# Editing a nanobody against an Apc4 WD40 domain protein

The target is the anaphase-promoting complex subunit 4 WD40 domain-containing protein from Heterosigma akashiwo.

Target sequence: MCACTTTLRATSSCNAADVAPDGAAVLTGHQDGGLRFWDVRSGAKVNDIKSLHQSQITSVMYSPDNASTILTNSRDNTLKLVDARTYEVITTMSHPSYRTSYNWSRTTFSPNGAYAAAGSGDGSVFVFDVYDGSVKTILTHHRSAVSSCYWSSSQLMSCDREGFLTLWS

Starting nanobody, numbered sequentially along the chain: QVQLVETGGGLVQAGGSLRLSCATSGFDLSRSVSGWYRQAPGKERELVASIFVNGIIRYADSVKGRFTISRDNAKNTISLEMNSLKPDDTAVYYCNIQDEDKILEFNWGQGTQVTVSS

The two are predicted to dock like this:
Amino acid sequence: MCACTTTLRATSSCNAADVAPDGAAVLTGHQDGGLRFWDVRSGAKVNDIKSLHQSQITSVMYSPDNASTILTNSRDNTLKLVDARTYEVITTMSHPSYRTSYNWSRTTFSPNGAYAAAGSGDGSVFVFDVYDGSVKTILTHHRSAVSSCYWSSSQLMSCDREGFLTLWS
Amino acid sequence: QVQLVETGGGLVQAGGSLRLSCATSGFDLSRSVSGWYRQAPGKERELVASIFVNGIIRYADSVKGRFTISRDNAKNTISLEMNSLKPDDTAVYYCNIQDEDKILEFNWGQGTQVTVSS
């Protein structure tokens, strides 16, 4: 049987969410640029990083390890790596050509957690080192804004506004 | 040519230990992300542990405190010491290298079976 067990309310629209591996915490990214943490069992907001980004957060994701870090993307055209225990920014990732087009733009960690892939409004896919912030490569093929990236253990994938999916190799 | 060969798998009782080894050739481990993954039947391959280029080590939640990954660049070897093994650790274990100069290439070994009996 499927039913709503808990409703959590925030003062800003939620664009993205992720859940910690143990199921006990939820992470949300919001229109006000804030990143919020929730305890699933109590329903209480545990912490709130106000104005983490200067614009809407479009994507949030726990790192694939023990969720020790969080990857965020924003319409301020940056990604950030955030320490999940201290709530401090470890790295800000940007590039002059990197542009986030949508409130729902989805970015991802690589399977090993060392890199991030992010789609840009010009059709490029950027790959950043999440700790030093450098761009490792810029992948070009799409002819329209890239809205989502997914990186499995065998394949980096991206899709664009016009409905094309690219399987990178 | 690149090669990855995993060894050290086997059958072990719950609570036991195993040490996996991955012999590598054709890589500069100091410029690569090194890792161990595992795949149980009917499941997706999942990260177990990784060592980043800068030496940062990350573990999956399910193995933290029980497993230790290490890398010996001089011997071209990546190791996984597994302690306090549980039946849920039963899987084929794969070592993996991602060279930062060829970032779309994920290099896999053939895998080694680990079976943990209750």

Every structure and every change in binding described here is computed, not measured.

## 1. L104F

The edit replaces Leu104 in the binder's CDR3, which rests against the target's Leu139, Leu156, Trp168 and Ser169. With L104F in place, predicted binding rises, and this variant becomes the reference, the design on which further edits are made and judged.

Phe104 gives up Leu139, keeps the other partners, reaches Trp151 and makes a backbone hydrogen bond to Ser154. Its broad ring probably fills this tryptophan-lined patch better than leucine does. Elsewhere, the binder's Arg58 leaves the target's Asp65 for a salt bridge with Asp83 and a hydrogen bond to the Ser68 backbone.

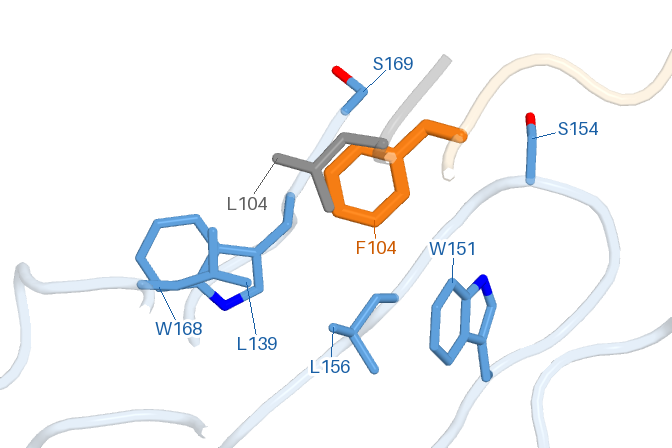
L104F near the target's Trp151, Leu156 and Trp168, with the old side chain in gray, the new one in orange and target residues in blue. These views use one predicted model apiece and draw its polar contacts as dashes; the text goes by what most predictions agree on, which may be fewer bonds.

## 2. R58D and F106L

Arg58 in CDR2 bonds to the target's Ser68 and Asp83 and leans on Tyr131, while Phe106 in CDR3 lies against Pro111, Asn112 and Ser154. When R58D and F106L are evaluated together, the result is a far looser predicted binder than the reference, and both are dropped.

The complex has no reliable pose from which to read contacts. Aspartate would bring a negative charge toward the acidic Asp83, and leucine would remove a flat aromatic face. Either could be responsible.

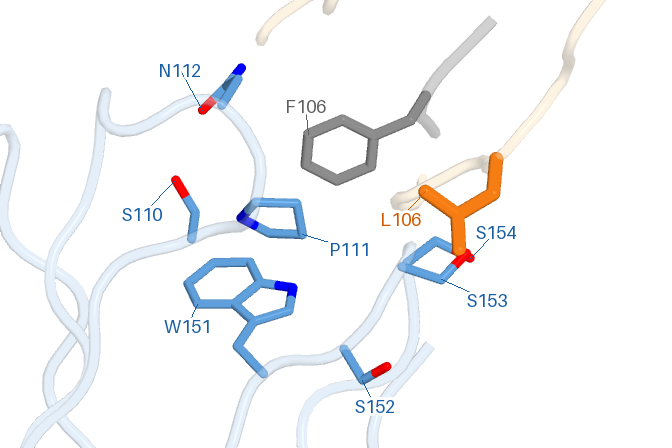
F106L laid onto the earlier design's pose, near the target's Pro111, Asn112 and Ser154.

## 3. Y59N and I103E

Tyr59 in CDR2 only grazes the target's Asp65 and Ser68, whereas Ile103 in CDR3 sits on the strand residues Tyr115 and Val127. According to the prediction, the variant with Y59N and I103E binds far worse than the reference, which stays.

No convincing arrangement of the two proteins emerges. Pressing a charged glutamate onto a nonpolar surface is a plausible cause, since the charge would have to shed water, but Y59N may also contribute.

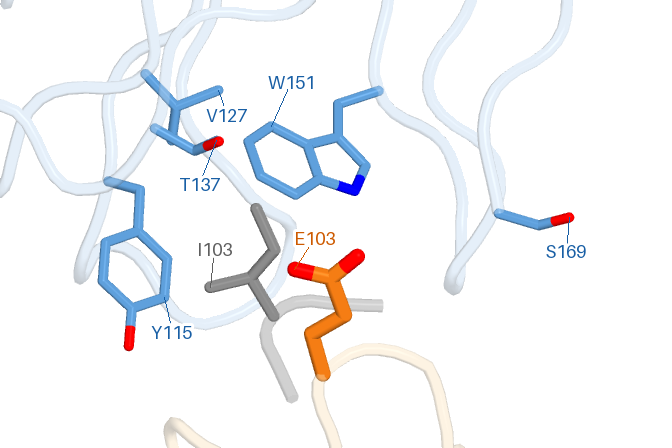
I103E laid onto the earlier design's pose, near the target's Tyr115 and Val127.

## 4. E100V and F104N

Both edits fall in CDR3, where Glu100 forms a salt bridge with the target's Lys136 and Phe104 nestles against Trp151, Leu156 and Trp168. The computed verdict on E100V with F104N is much weaker binding, so the reference is kept.

Again the binder cannot be placed with confidence. A small, polar asparagine seems ill suited to the patch that preferred phenylalanine to leucine. Valine also removes a charge pair, and the two effects cannot be separated.

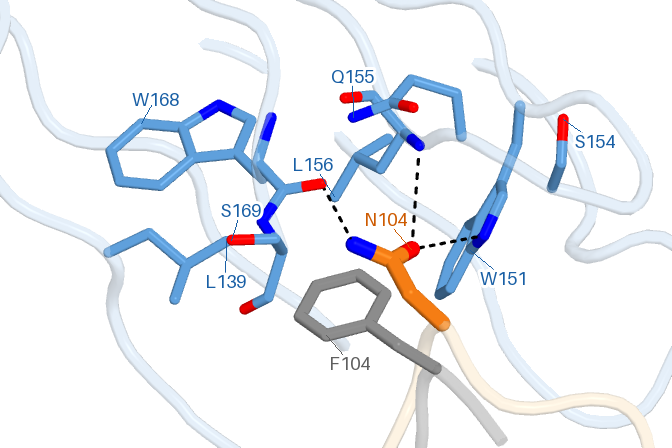
F104N with the target's Trp151, Leu156 and Trp168.

## 5. V33N and I56W

Val33 in CDR1 contacts the target's Asn112 and Ala114, and Ile56 in CDR2 contacts Tyr131. What V33N and I56W do to predicted binding is reduce it, and neither is carried forward.

Asn33 trades valine's packing for a hydrogen bond to the target's Tyr115. Trp56 keeps Tyr131 and reaches Ile90, but the binder's Arg58 loses its salt bridge with Asp83. The new contacts apparently do not repay those lost, though the cost cannot be assigned to either edit.

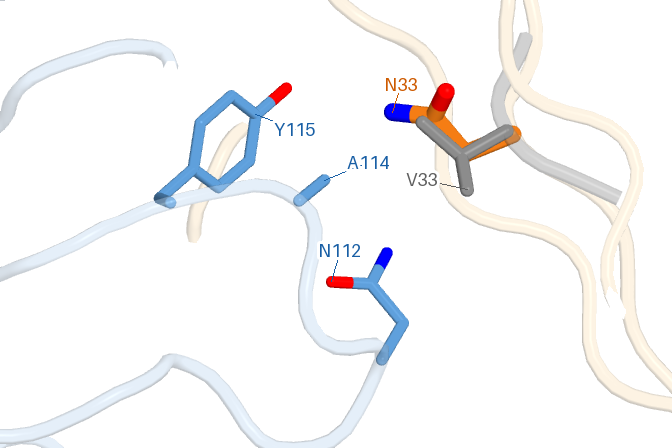
V33N with the target's Asn112, Ala114 and Tyr115.

## 6. F52P and F106L

Phe52 in CDR2 covers the target's Gly113, Ala114 and Tyr131, and Phe106 meets Pro111, Asn112 and Ser154. The variant carrying F52P and F106L is set against the reference, and its predicted binding proves far inferior. It is discarded.

There is no dependable model of this complex. Two aromatic faces disappear at once, and proline may also distort CDR2 by restricting its backbone. F106L has now appeared in two large losses, but never alone.

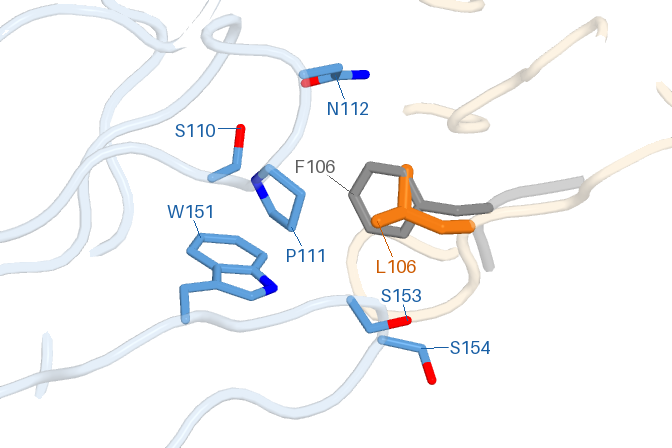
F106L with the target's Pro111, Asn112 and Ser154.

## 7. F106V

Here only the binder's Phe106 changes, with the target's Pro111, Asn112 and Ser154 as its partners. With F106V in place, predicted binding falls steeply, and the reference stands.

Val106 retains only Ser154. Farther away, the binder's Leu47 loses the target's Pro64 and Arg58 loses Ser68. This single edit shows that the position matters: valine is probably too short to span the gap between the target loops carrying Asn112 and Ser154, as a ring can.

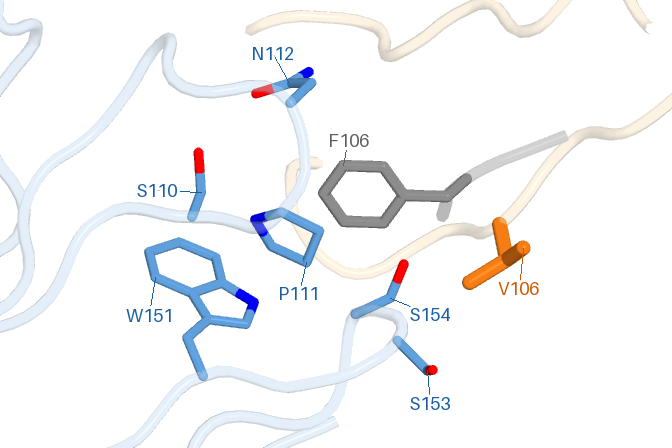
F106V with the target's Pro111, Asn112 and Ser154.

## 8. F52I and R58L

These CDR2 edits replace Phe52, which lies over the target's Gly113, Ala114 and Tyr131, and Arg58, which engages Ser68, Asp83 and Tyr131. Evaluated together, F52I and R58L yield a much looser predicted binder, and the reference is unchanged.

Ile52 touches only Ala114. Leu58 settles against Asp65, Gly113 and Tyr131, but its side chain can form neither hydrogen bonds nor a salt bridge. Less coverage at one position and lost polar bonds at the other probably outweigh the new hydrogen bonds from the binder's Tyr37 and Ser50 to the target's Asn112 backbone.

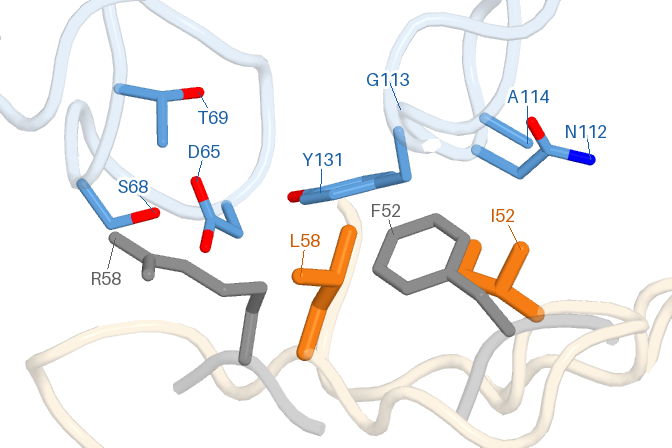
R58L and F52I with the target's Asp65, Ser68, Gly113, Ala114 and Tyr131.

## 9. Y59H

The binder's Tyr59 makes only glancing contact with the target's Asp65 and Ser68. According to the prediction, the Y59H variant binds about as well as the reference, which is retained.

His59 just brushes Asp65, so this peripheral position seems to accept a different ring. Neighboring Arg58 releases the target's Ser68 and switches from packing against Tyr131 to hydrogen bonding with it, suggesting that the Ser68 bonds are replaceable.

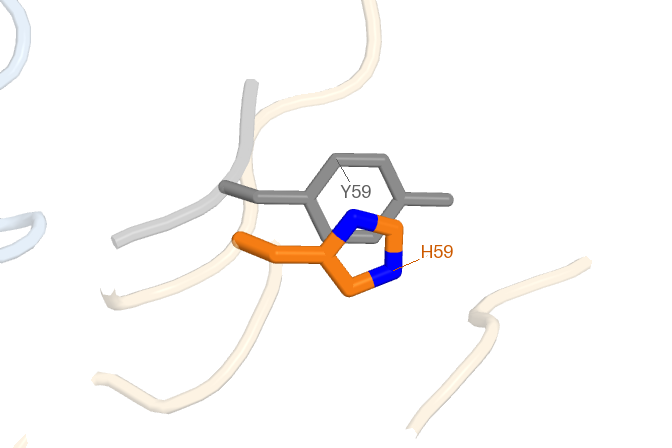
Y59H, with no target residue close enough to be drawn.

## 10. Y59F and I103L

The binder's Tyr59 lies at the fringe, by the target's Asp65 and Ser68, and Ile103 presses on Tyr115 and Val127. For Y59F with I103L, the computed call is weakened binding, and the pair is set aside.

Phe59 hardly meets the target. Leu103 keeps both partners and adds Thr137, while the binder's Gln98 loses its hydrogen bond to Tyr115. Since position 59 tolerated histidine, leucine's different branching is the likelier cause, although this variant does not isolate it.

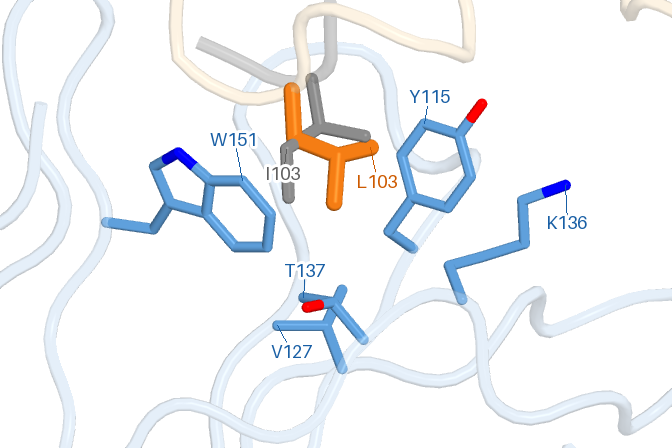
I103L with the target's Tyr115, Val127 and Thr137.

## 11. I56L

Ile56 in CDR2 rests on the target's Tyr131. The effect of I56L on predicted binding is to lower it, so isoleucine stays.

Leu56 still meets Tyr131, and that contact does not explain the result. However, the binder's Arg58 loses its bond to the Ser68 backbone and its salt bridge with Asp83. The bridge also vanished in the variant containing I56W, so isoleucine's shape may help position the nearby arginine.

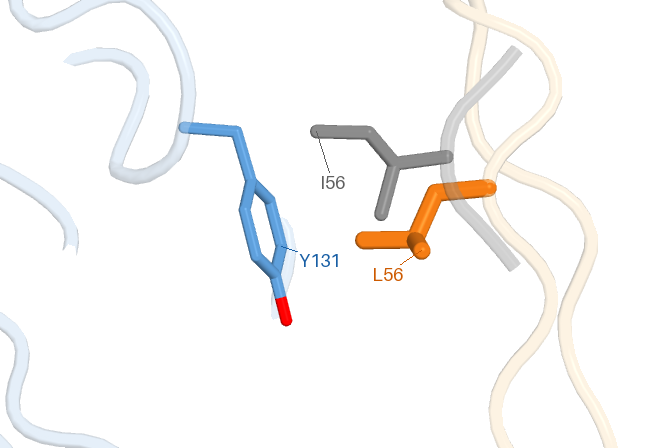
I56L with the target's Tyr131.

## 12. F52Y and I103W

The binder's Phe52 fits against the target's Gly113, Ala114 and Tyr131, and Ile103 against Tyr115 and Val127. Compared with the reference, the variant with F52Y and I103W shows far inferior predicted binding and is not kept.

The prediction settles on no trustworthy pose. Both edits add size, a hydroxyl in one case and a double ring in the other, so crowding at either site is possible.

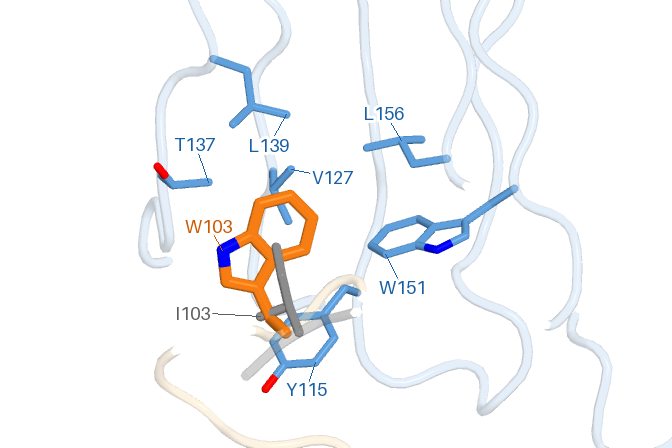
I103W with the target's Tyr115, Val127 and Trp151.

## 13. I57T and E100S

Ile57 in CDR2 has no lasting contact with the target, while Glu100 in CDR3 pairs with the target's Lys136. With I57T and E100S in place, predicted binding rises, and this variant becomes the reference.

Thr57 likewise stays clear, and Ser100 only skims Tyr115 and Lys136, so the Lys136 salt bridge is dispensable here. The binder's Arg58 leaves Ser68, meets Thr69 and hydrogen bonds to Tyr131. The contacts offer no clear explanation. In the starting design Glu100 lay near the target's Asp129, so serine may relieve repulsion, but threonine could also be acting indirectly.

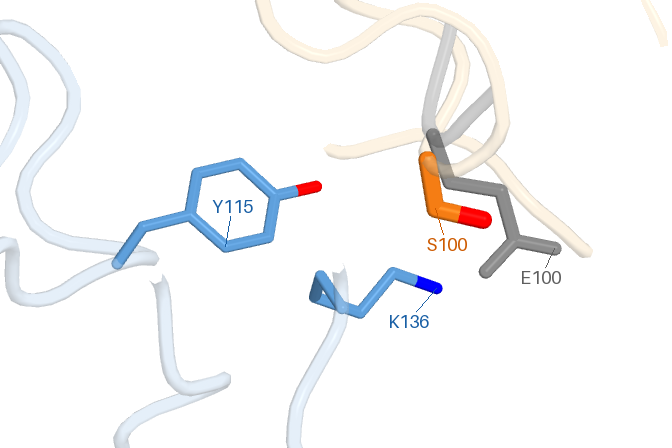
E100S with the target's Tyr115 and Lys136.

## 14. N54Q and F106Y

Asn54 in CDR2 scarcely reaches the target's Tyr131, and Phe106 in this reference contacts Pro111, Asn112, Trp151 and Ser154. Evaluating N54Q with F106Y gives a tighter predicted binder, which takes over as the reference.

Gln54, one carbon longer, hydrogen bonds to the target's Asp129 and Asp132. Tyr106 loses Pro111 and Trp151 but, unlike valine, still spans Asn112 and Ser154. Glutamine's added reach is an attractive explanation, with tyrosine preserving the ring, though neither edit is tested alone.

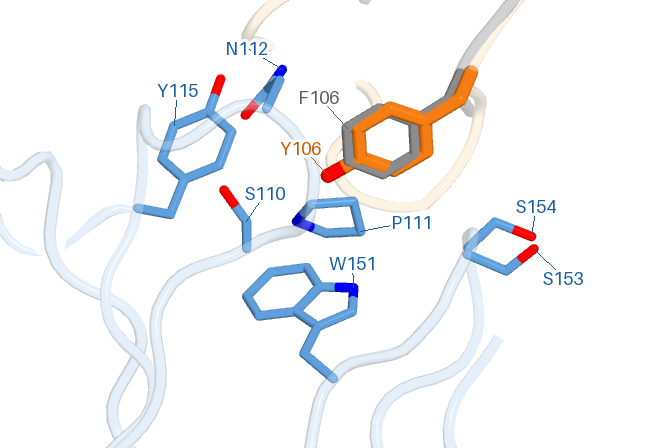
F106Y with the target's Pro111, Asn112, Trp151 and Ser154.

## 15. R58S

The binder's Arg58 now touches the target's Thr69, forms a salt bridge with Asp83 and hydrogen bonds to Tyr131, while lying near the like-charged Arg85. According to the prediction, the R58S variant binds worse than the reference, so arginine remains.

Ser58 finds hydrogen bonds to Asp65 and Ser68, and the binder's Leu47 loses its contact with Asn112. Arginine's length and its pairing with Asp83 appear to be worth more than any relief from Arg85, consistent with the losses in the aspartate and leucine variants.

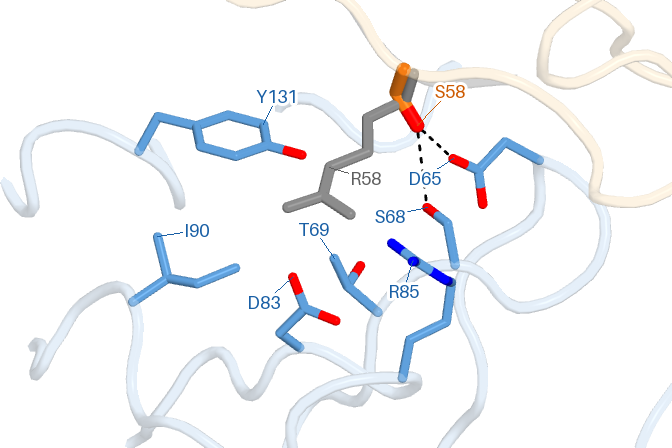
R58S with the target's Asp65, Ser68, Asp83, Arg85 and Tyr131.

## What this target wants from a binder

The best design overall is variant 14, carrying N54Q, I57T, E100S, L104F and F106Y. It has a confidently modelled interface and is predicted to bind far better than the starting nanobody.

Final sequence: QVQLVETGGGLVQAGGSLRLSCATSGFDLSRSVSGWYRQAPGKERELVASIFVQGITRYADSVKGRFTISRDNAKNTISLEMNSLKPDDTAVYYCNIQDSDKIFEYNWGQGTQVTVSS

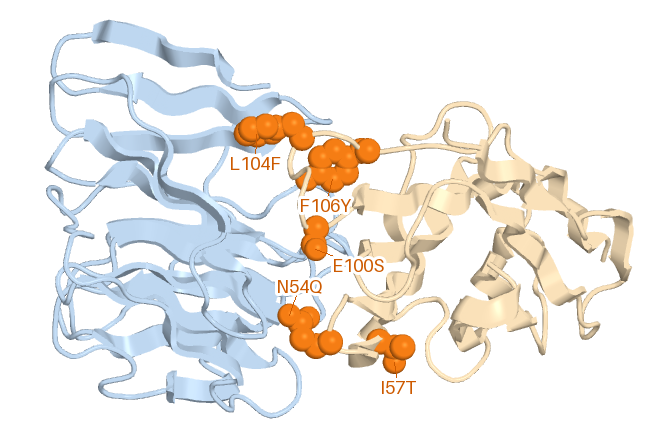
The whole final complex, with the target in pale blue, the binder in pale orange and side chains that differ from the start as orange spheres.

In CDR3, the predictions favor phenylalanine at 104 against the target's Trp151, Leu156 and Trp168, and an aromatic ring at 106 between Asn112 and Ser154. Single edits support both. Isoleucine is favored at 103, on Tyr115 and Val127, although every alternative came with a second edit. Serine suffices at 100, and Gln98 supplies hydrogen bonds to the target's Asn112 and Tyr115.

In CDR2, single edits favor arginine at 58, reaching the target's Asp83, and isoleucine at 56, against Tyr131. Paired edits point to phenylalanine at 52, over Gly113 and Ala114, and glutamine at 54, bonding to Asp129 and Asp132. Positions 57 and 59 appear more forgiving. Outside these loops, the binder's Val33 and Leu47 provide nonpolar packing around the target's Asn112.

The predictions argue against shrinking the aromatic side chains, placing polar or charged groups on the nonpolar patches, and giving up the arginine's salt bridge. Shape appears to matter as much as hydrophobicity, since even exchanging isoleucine for leucine can lower predicted binding.